Student: The target is a thiol-disulfide isomerase from Tsukamurella: MAVITLLTREGCGMCARAHDELTALRAEVPFDYEQVDVDAPGNTELRGEYGDMLPVVLLDGSTHSYWEVDVRRLRADLAT

The starting nanobody, numbered sequentially along its chain, is: QVQLVESGGGLVQAGGSLRLSCAASGRTDSIISMGWFRQAPGKEREFVAAINYILNRPYYADSVKGRFTISRDNAKNTVYLQMNSLKPEDTAVYYCAASTLFGNVRRAEGYDYWGQGTQVTVSS

Predicted starting complex, target first:
């Protein structure tokens, strides 16, 4: 089963919207879902790589979108 | 450059266990993820398991989830595949792979370095 990872930060309004969109999509398409706080201890590399582009959606570790959820493209990629 | 050497393959009866190891050498500080793929005769290479080093997150093919566990030695450049409850359909050559890029861990195209493989044979 595909894994969707949402990279997020506390107090990020766009991240909260991305979470809501992914939660809604999960009701239609099965996937494992996790959120990762880029500011949590141990996440220095994530913060360095993605911290200016939040929210970030990863599909099985690959960058799928920045700043938003590309719901149509993500649904299509999950169907394969 | 990165070199990968697999070990731990062999012959085992169904229901048994094996532990594969993959030792990485060379420019190992550039590795983003490591994975295991397998190929049976006449079949396409298929994903088994991977670990993303940045997320510290394992990934599994549905066919092995709950039976196989991928892990790594944080002090060493070694990745392990613990294979439990082995079935005859697990018979294949198992390949270790490493990626220095942020690619999809389930796809072979996401990996730039490959080992030579180790045979696993599960008998009835």
């Amino acid at each position: 089963m595909a894994v969707i990872t949402l990279l997020t930060r506390e107090g990020c309004g766009m991240c909260a919207r991305a979470h809501d969109e992914l939660t809604a999509l999960r009701a239609e398409v099965p996937f494992d879902y996790e959120q990762v706080d880029v500011d949590a201890p141990g996440n220095t590399e994530l913060r360095g790589e993605y911290g200016d582009m939040l929210p970030v959606v990863l599909l099985d570790g690959s960058t799928h979108s920045y700043w938003e959820v590309d719901v149509r493209r993500l649904r299509a990629d999950l169907a394969t | 450059q990165v070199q990968l050497v697999e070990s731990g393959g062999g012959l085992v009866q169904a229901g048994g266990s094996l532990r594969l190891s993959c030792a990485a050498s060379g420019r190992t500080d550039s590795i983003i993820s490591m994975g295991w793929f397998r190929q049976a005769p006449g079949k396409e290479r298929e994903f088994v398991a991977a670990i993303n080093y940045i997320l510290n997150r394992p990934y599994y093919a549905d066919s092995v989830k709950g039976r196989f566990t991928i892990s790594r030695d944080n002090a060493k450049n070694t990745v392990y595949l613990q294979m439990n409850s082995l079935k005859p359909e697990d018979t294949a050559v198992y390949y270790c792979a490493a990626s220095t890029l942020f690619g999809n861990v389930r796809r072979a195209e996401g990996y730039d370095y490959w080992g030579q493989g180790t045979q696993v044979t599960v008998s009835s």

Tutor: All the structures and binding effects here are computed, and only experiments could confirm them.

Student: What does F102D, in the nanobody's CDR3, do?

Tutor: It is computed to be strongly favorable and becomes the running best. F102 rests against target E49, whereas D102 hydrogen bonds to target S62 and T63, suggesting that a short acceptor suits their hydroxyls and backbone. Elsewhere, binder I54 reaches target E49, and binder Y59 and R107 gain hydrogen bonds to the target's G61 backbone and T80, respectively.

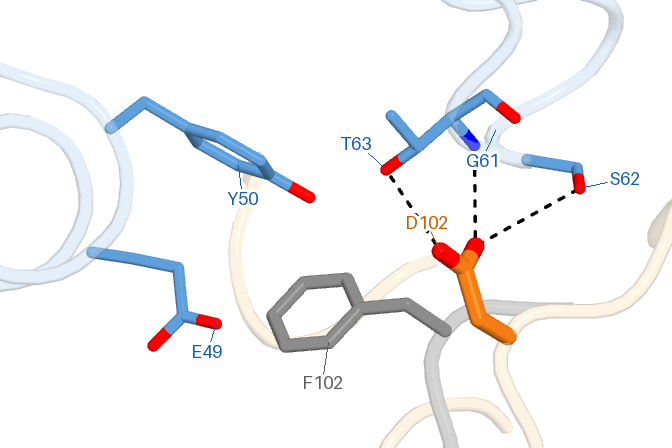
F102D near target E49, S62 and T63, with the old side chain gray, the new one orange and target residues blue. Only one of the repeated predictions is pictured each time, with dashes for its possible hydrogen bonds; a bond that most other predictions lack is treated as absent in the text.

Student: What about V105N+R106I, in the same loop?

Tutor: This mutant is much less likely to bind, by the model. Binder V105 pairs backbone to backbone with target D60, while R106 forms a salt bridge with that aspartate and hydrogen bonds to the target's M1 backbone. The mutant cannot be placed reliably. Losing the positive charge is a plausible cause, but the two mutations are not separated.

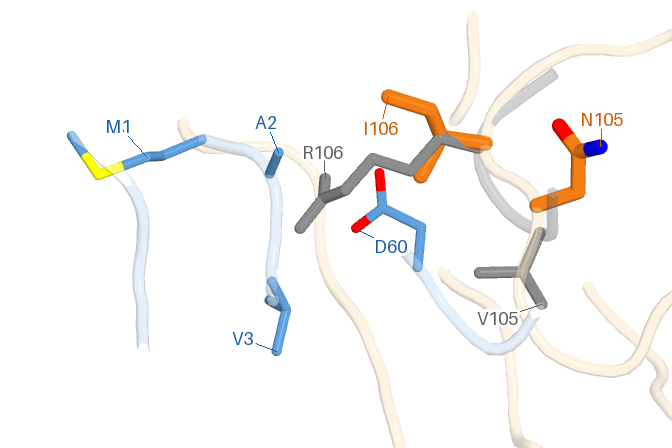
V105N+R106I laid onto the earlier design's pose, near target M1 and D60.

Student: And Y59R+R107H, in CDR2 and CDR3?

Tutor: The pair is computed to be very unfavorable, with no dependable bound structure. Binder Y59 lies against target V3 and D60 and bonds to the G61 backbone, a fit that flexible arginine may not reproduce. Binder R107's hydrogen bond to target T80 is also at stake.

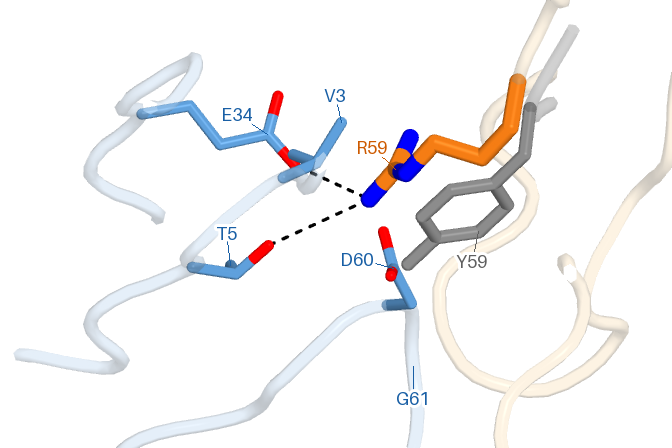
Y59R beside target V3, D60 and G61.

Student: How does Y53F+I54L fare in CDR2?

Tutor: It is more likely to bind, by the model, and both mutations join the running best. Binder Y53 only grazes target E45, and F53 makes no lasting contact. L54 keeps isoleucine's contacts with E45, L46 and E49 on a target helix and adds Y50. Leucine's shape may fit better, though neither mutation can take sole credit. Binder R107 loses its bond to target T80, which therefore seems dispensable.

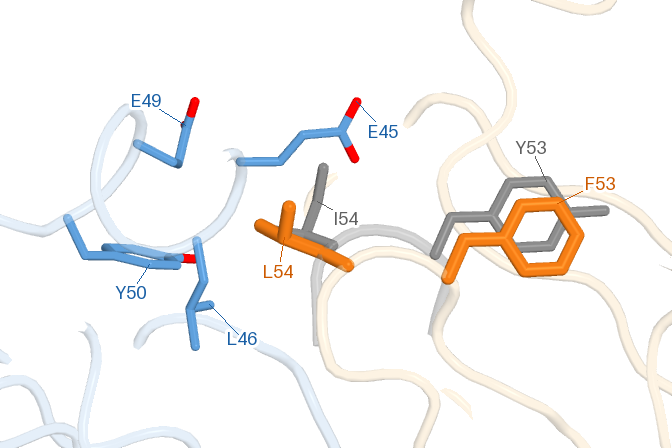
Y53F+I54L beside target E45, L46, E49 and Y50.

Student: What happens with Y59Q+N104Y?

Tutor: The computed effect is highly unfavorable, and the binding position becomes uncertain. Glutamine removes the ring that covers target V3 and D60, while tyrosine replaces a small CDR3 side chain that hydrogen bonds to D60. Either could disturb that patch.

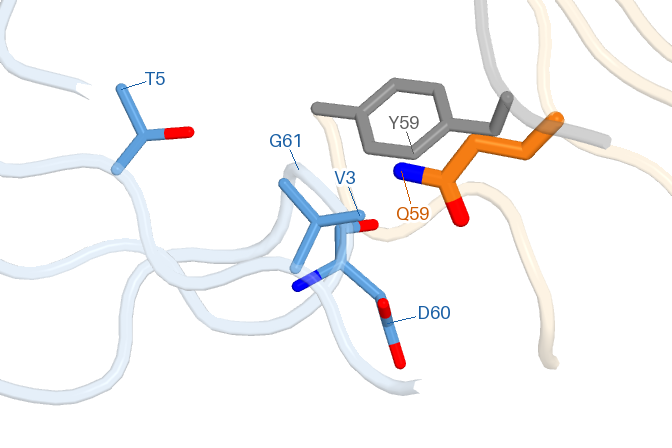
Y59Q near target V3, D60 and G61.

Student: What about L55V, in CDR2?

Tutor: By the model, it is less likely to bind. Binder L55 touches target L46 and L58, but the shorter valine reaches only L46. Its neighbor L54 also loses target L46, E49 and Y50. This hydrophobic patch seems to require reach as well as a nonpolar side chain.

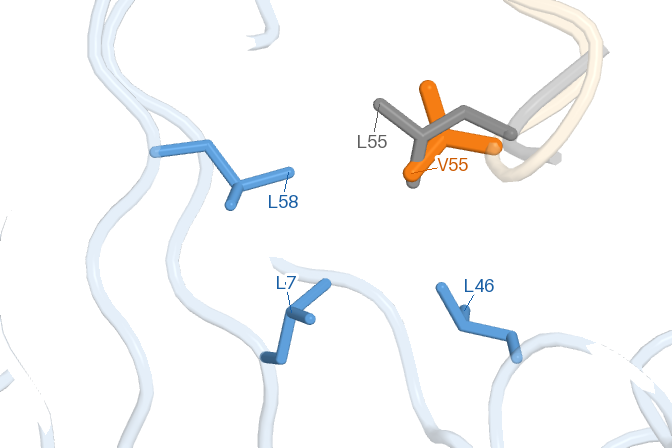
L55V with target L7, L46 and L58.

Student: And L54H, next door?

Tutor: That is computed to be strongly unfavorable. Leucine sits against target E45, L46, E49 and Y50, whereas histidine merely brushes L46 and Y50. A flat, polar ring probably fits poorly against this helix, where even the glutamates offer nonpolar carbon stems for packing.

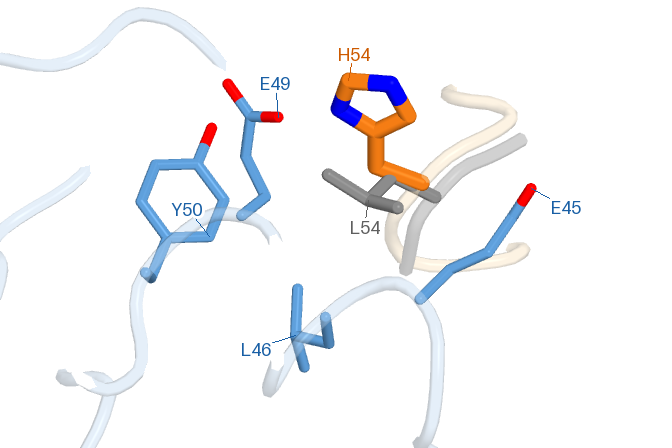
L54H next to target E45, L46, E49 and Y50.

Student: What comes of L55S+V105L+R106Y?

Tutor: Binding becomes far less likely, by the model, which finds no convincing arrangement. Serine lacks the hydrophobic bulk that meets target L46 and L58, and tyrosine cannot replace the salt bridge to target D60. Both losses could matter, and the share of V105L is unknown.

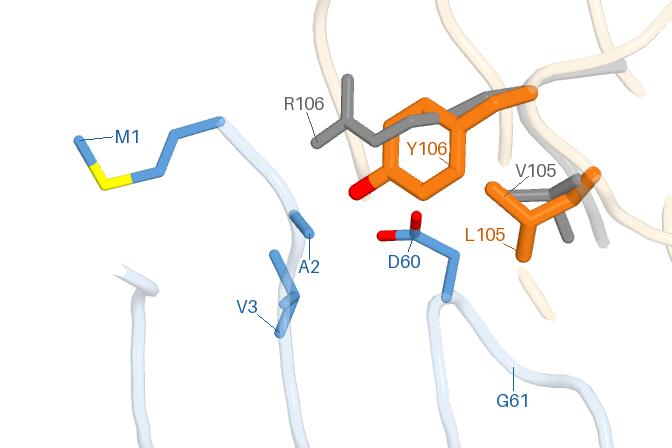
V105L+R106Y overlaid on the earlier design's pose, near target M1, D60 and G61.

Student: How about M34D+D102F+R107Y, spanning CDR1 and CDR3?

Tutor: It is computed to be very unfavorable, with no trustworthy pose. D102F removes the carboxylate beside target T63, while binder M34 and R107 have no stable target contacts to lose. The starting design does dock with F102, so that reversal may not explain everything. Position 34 usually points into a nanobody's core, where a charge could disturb the fold.

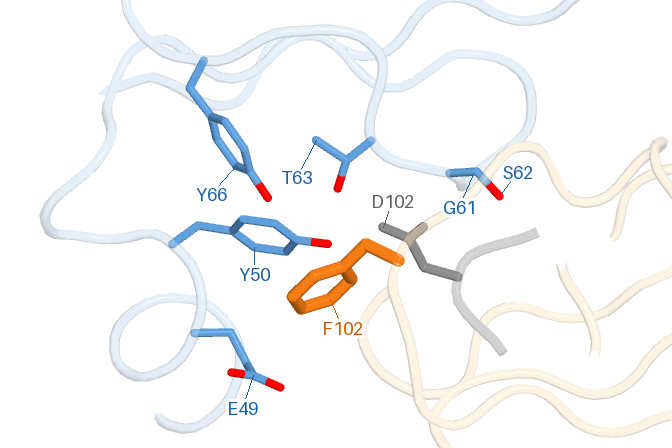
D102F near target E49, S62 and T63.

Student: What is the result of L54E+N104R?

Tutor: The model makes this mutant far less likely to bind and cannot settle on where it sits. L54E would put a negative charge beside target E45 and E49, where leucine provides nonpolar packing, so repulsion is plausible. Arginine might seem a good partner for target D60, but it is much longer than the asparagine that hydrogen bonds there. Its own effect cannot be read from this pair.

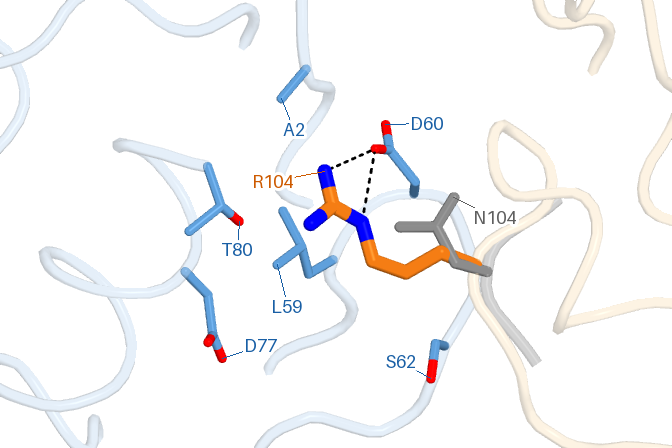
N104R near target L59, D60 and S62.

Student: What does I32W do in CDR1?

Tutor: Its computed effect is about neutral, so the running best keeps I32. Tryptophan reaches target E49, whereas isoleucine has no persistent contact. An added contact need not improve predicted binding.

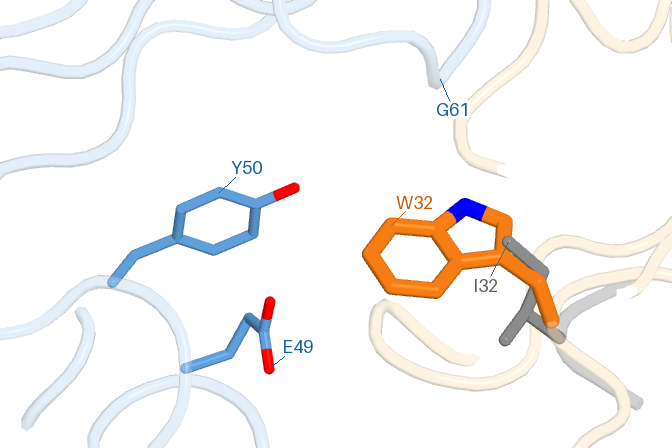
I32W near target E49, Y50 and G61.

Student: And I32W+M34V+N52H, across CDR1 and CDR2?

Tutor: This combination is computed to be favorable, and all three mutations enter the running best. Binder N52 only skims target G61, while H52 lies against it and hydrogen bonds to its backbone. Glycine has no side chain in the way, which may let the ring approach closely. W32 again meets target E49, position 34 still has no lasting contact, and binder L54 loses target Y50. Since I32W alone changes little, H52 is a reasonable candidate for the gain, but an internal effect of V34 or cooperation among the three remains possible.

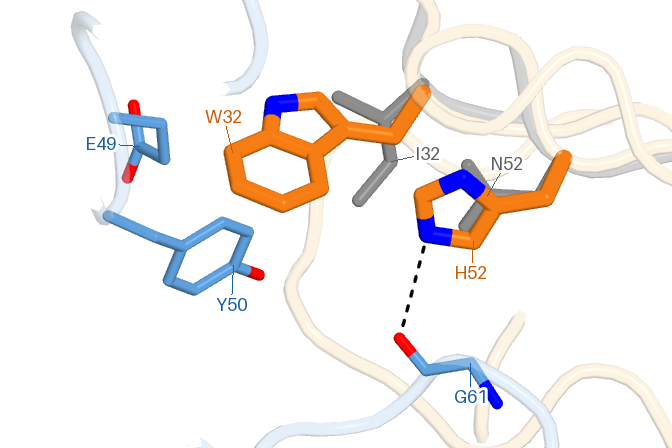
I32W+N52H beside target E49, Y50 and G61.

Student: How does A108L+E109G fare, further along CDR3?

Tutor: It is about as likely to bind as the running best, by the model, and is not kept. Neither binder position engages the target consistently, before or after. The added hydrophobic bulk presumably has nothing on the target to rest against.

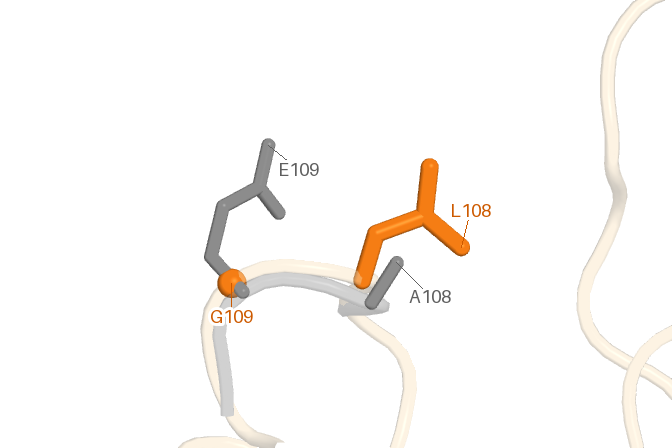
A108L+E109G, with no target residue close enough to be drawn.

Student: What about E109G by itself?

Tutor: That too is computed to be roughly neutral, and E109 stays. Neither glutamate nor glycine holds a contact with the target. This argues against the preceding pair hiding a large gain and a large loss that cancel.

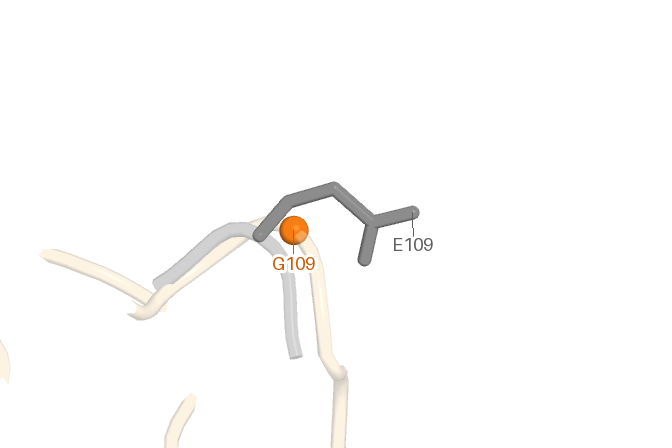
E109G, with no target residue near enough to show.

Student: What happens with R57H+Y59R+V105P?

Tutor: The mutant is computed to be severely unfavorable, and no reliable complex emerges. Binder R57, in CDR2, lies against target V3 and forms a salt bridge with target E34, which a shorter, mostly neutral histidine is unlikely to keep. Y59R again removes the ring beside target V3 and D60. Proline has no backbone NH and restricts the loop's shape, so it could upset the pairing of binder position 105 with target D60. Any of these might contribute.

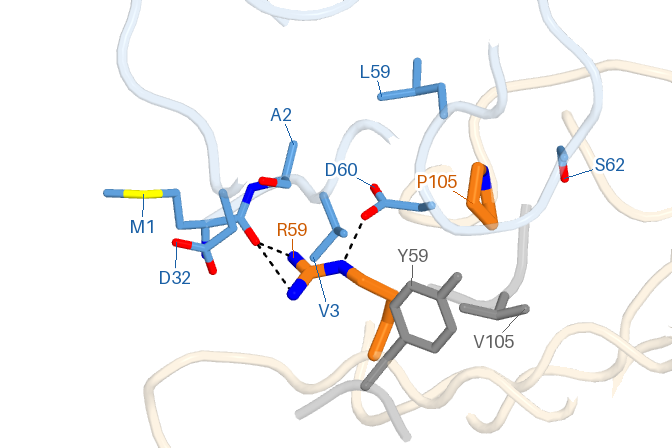
Y59R+V105P near target V3, L59 and D60.

Student: And D102H?

Tutor: It is less likely to bind, by the model. Binder D102 hydrogen bonds to both the side chain and the backbone of target T63, and its own backbone bonds to target S62. Histidine keeps only a glancing contact with S62. Binder L54 regains target Y50, but that evidently does not compensate. Being polar seems insufficient here, and aspartate's compact carboxylate probably supplies the geometry these bonds need.

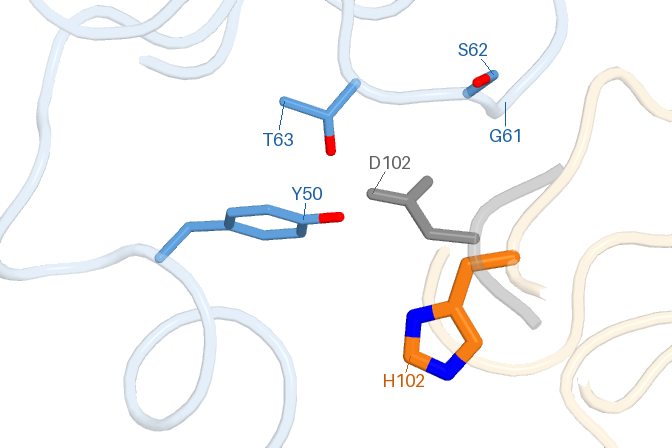
D102H beside target G61, S62 and T63.

Student: What does L54N+G103M+V105L give?

Tutor: The computed effect is strongly unfavorable. Binder L54 rests on target E45 and E49, while asparagine hardly reaches the helix. M103, like the glycine it replaces, only brushes target D60, G61 and S62. L105 keeps the backbone bond to D60 but shifts its packing to G61, and binder D102 loses its backbone bond to target S62. Weaker helix packing and a distorted CDR3 are both plausible, and this mutant cannot distinguish them.

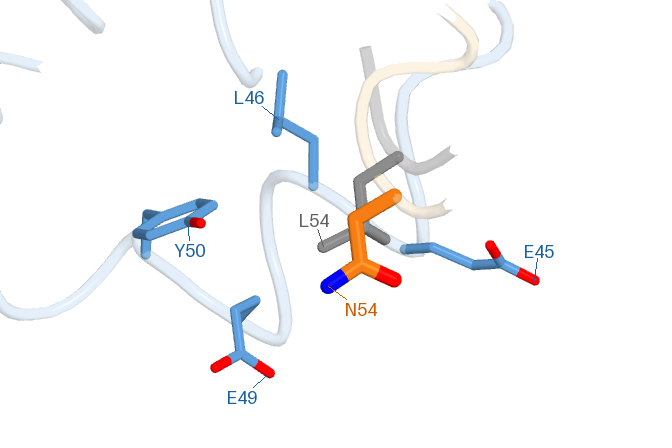
L54N next to target E45, L46, E49 and Y50.

Student: Which design comes out best overall?

Tutor: The one carrying I32W+M34V+N52H+Y53F+I54L+F102D. By the model, it is far more likely to bind than the starting nanobody, and its interface is predicted with confidence. Its sequence is: QVQLVESGGGLVQAGGSLRLSCAASGRTDSIWSVGWFRQAPGKEREFVAAIHFLLNRPYYADSVKGRFTISRDNAKNTVYLQMNSLKPEDTAVYYCAASTLDGNVRRAEGYDYWGQGTQVTVSS

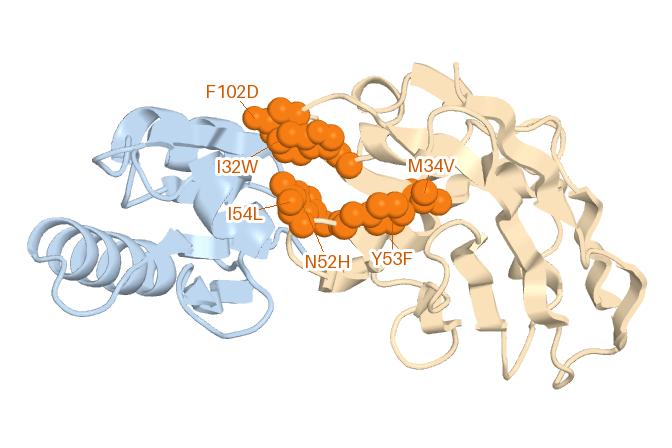
The whole final complex, with the target pale blue, the binder pale orange and the side chains that differ from the start as orange spheres.

Student: What does this target want from a binder?

Tutor: The predictions favor close polar contacts along the target's stretch from D60 to T63. The clearest single gain is aspartate at binder position 102, facing S62 and T63, where phenylalanine and histidine both do worse. Target D60 is surrounded by the binder's small N104, the backbone of V105 and the positive R106, while the target's G61 backbone bonds to binder H52 and the aromatic Y59. Support for those side chains comes from combined mutations, so their individual worth is less certain.

At the target helix and nearby L58, the predictions favor nonpolar side chains of leucine's size at binder positions 54 and 55. The best design also retains salt bridges from binder R57 and K65 to target E34 and D32, and a hydrogen bond from binder D62 to the target's M1 backbone, though none is tested alone.

The model argues against polar or acidic residues at binder position 54, shorter ones at 55, and combinations that remove Y59 or R106. The changes at 108 and 109, away from the interface, make little predicted difference.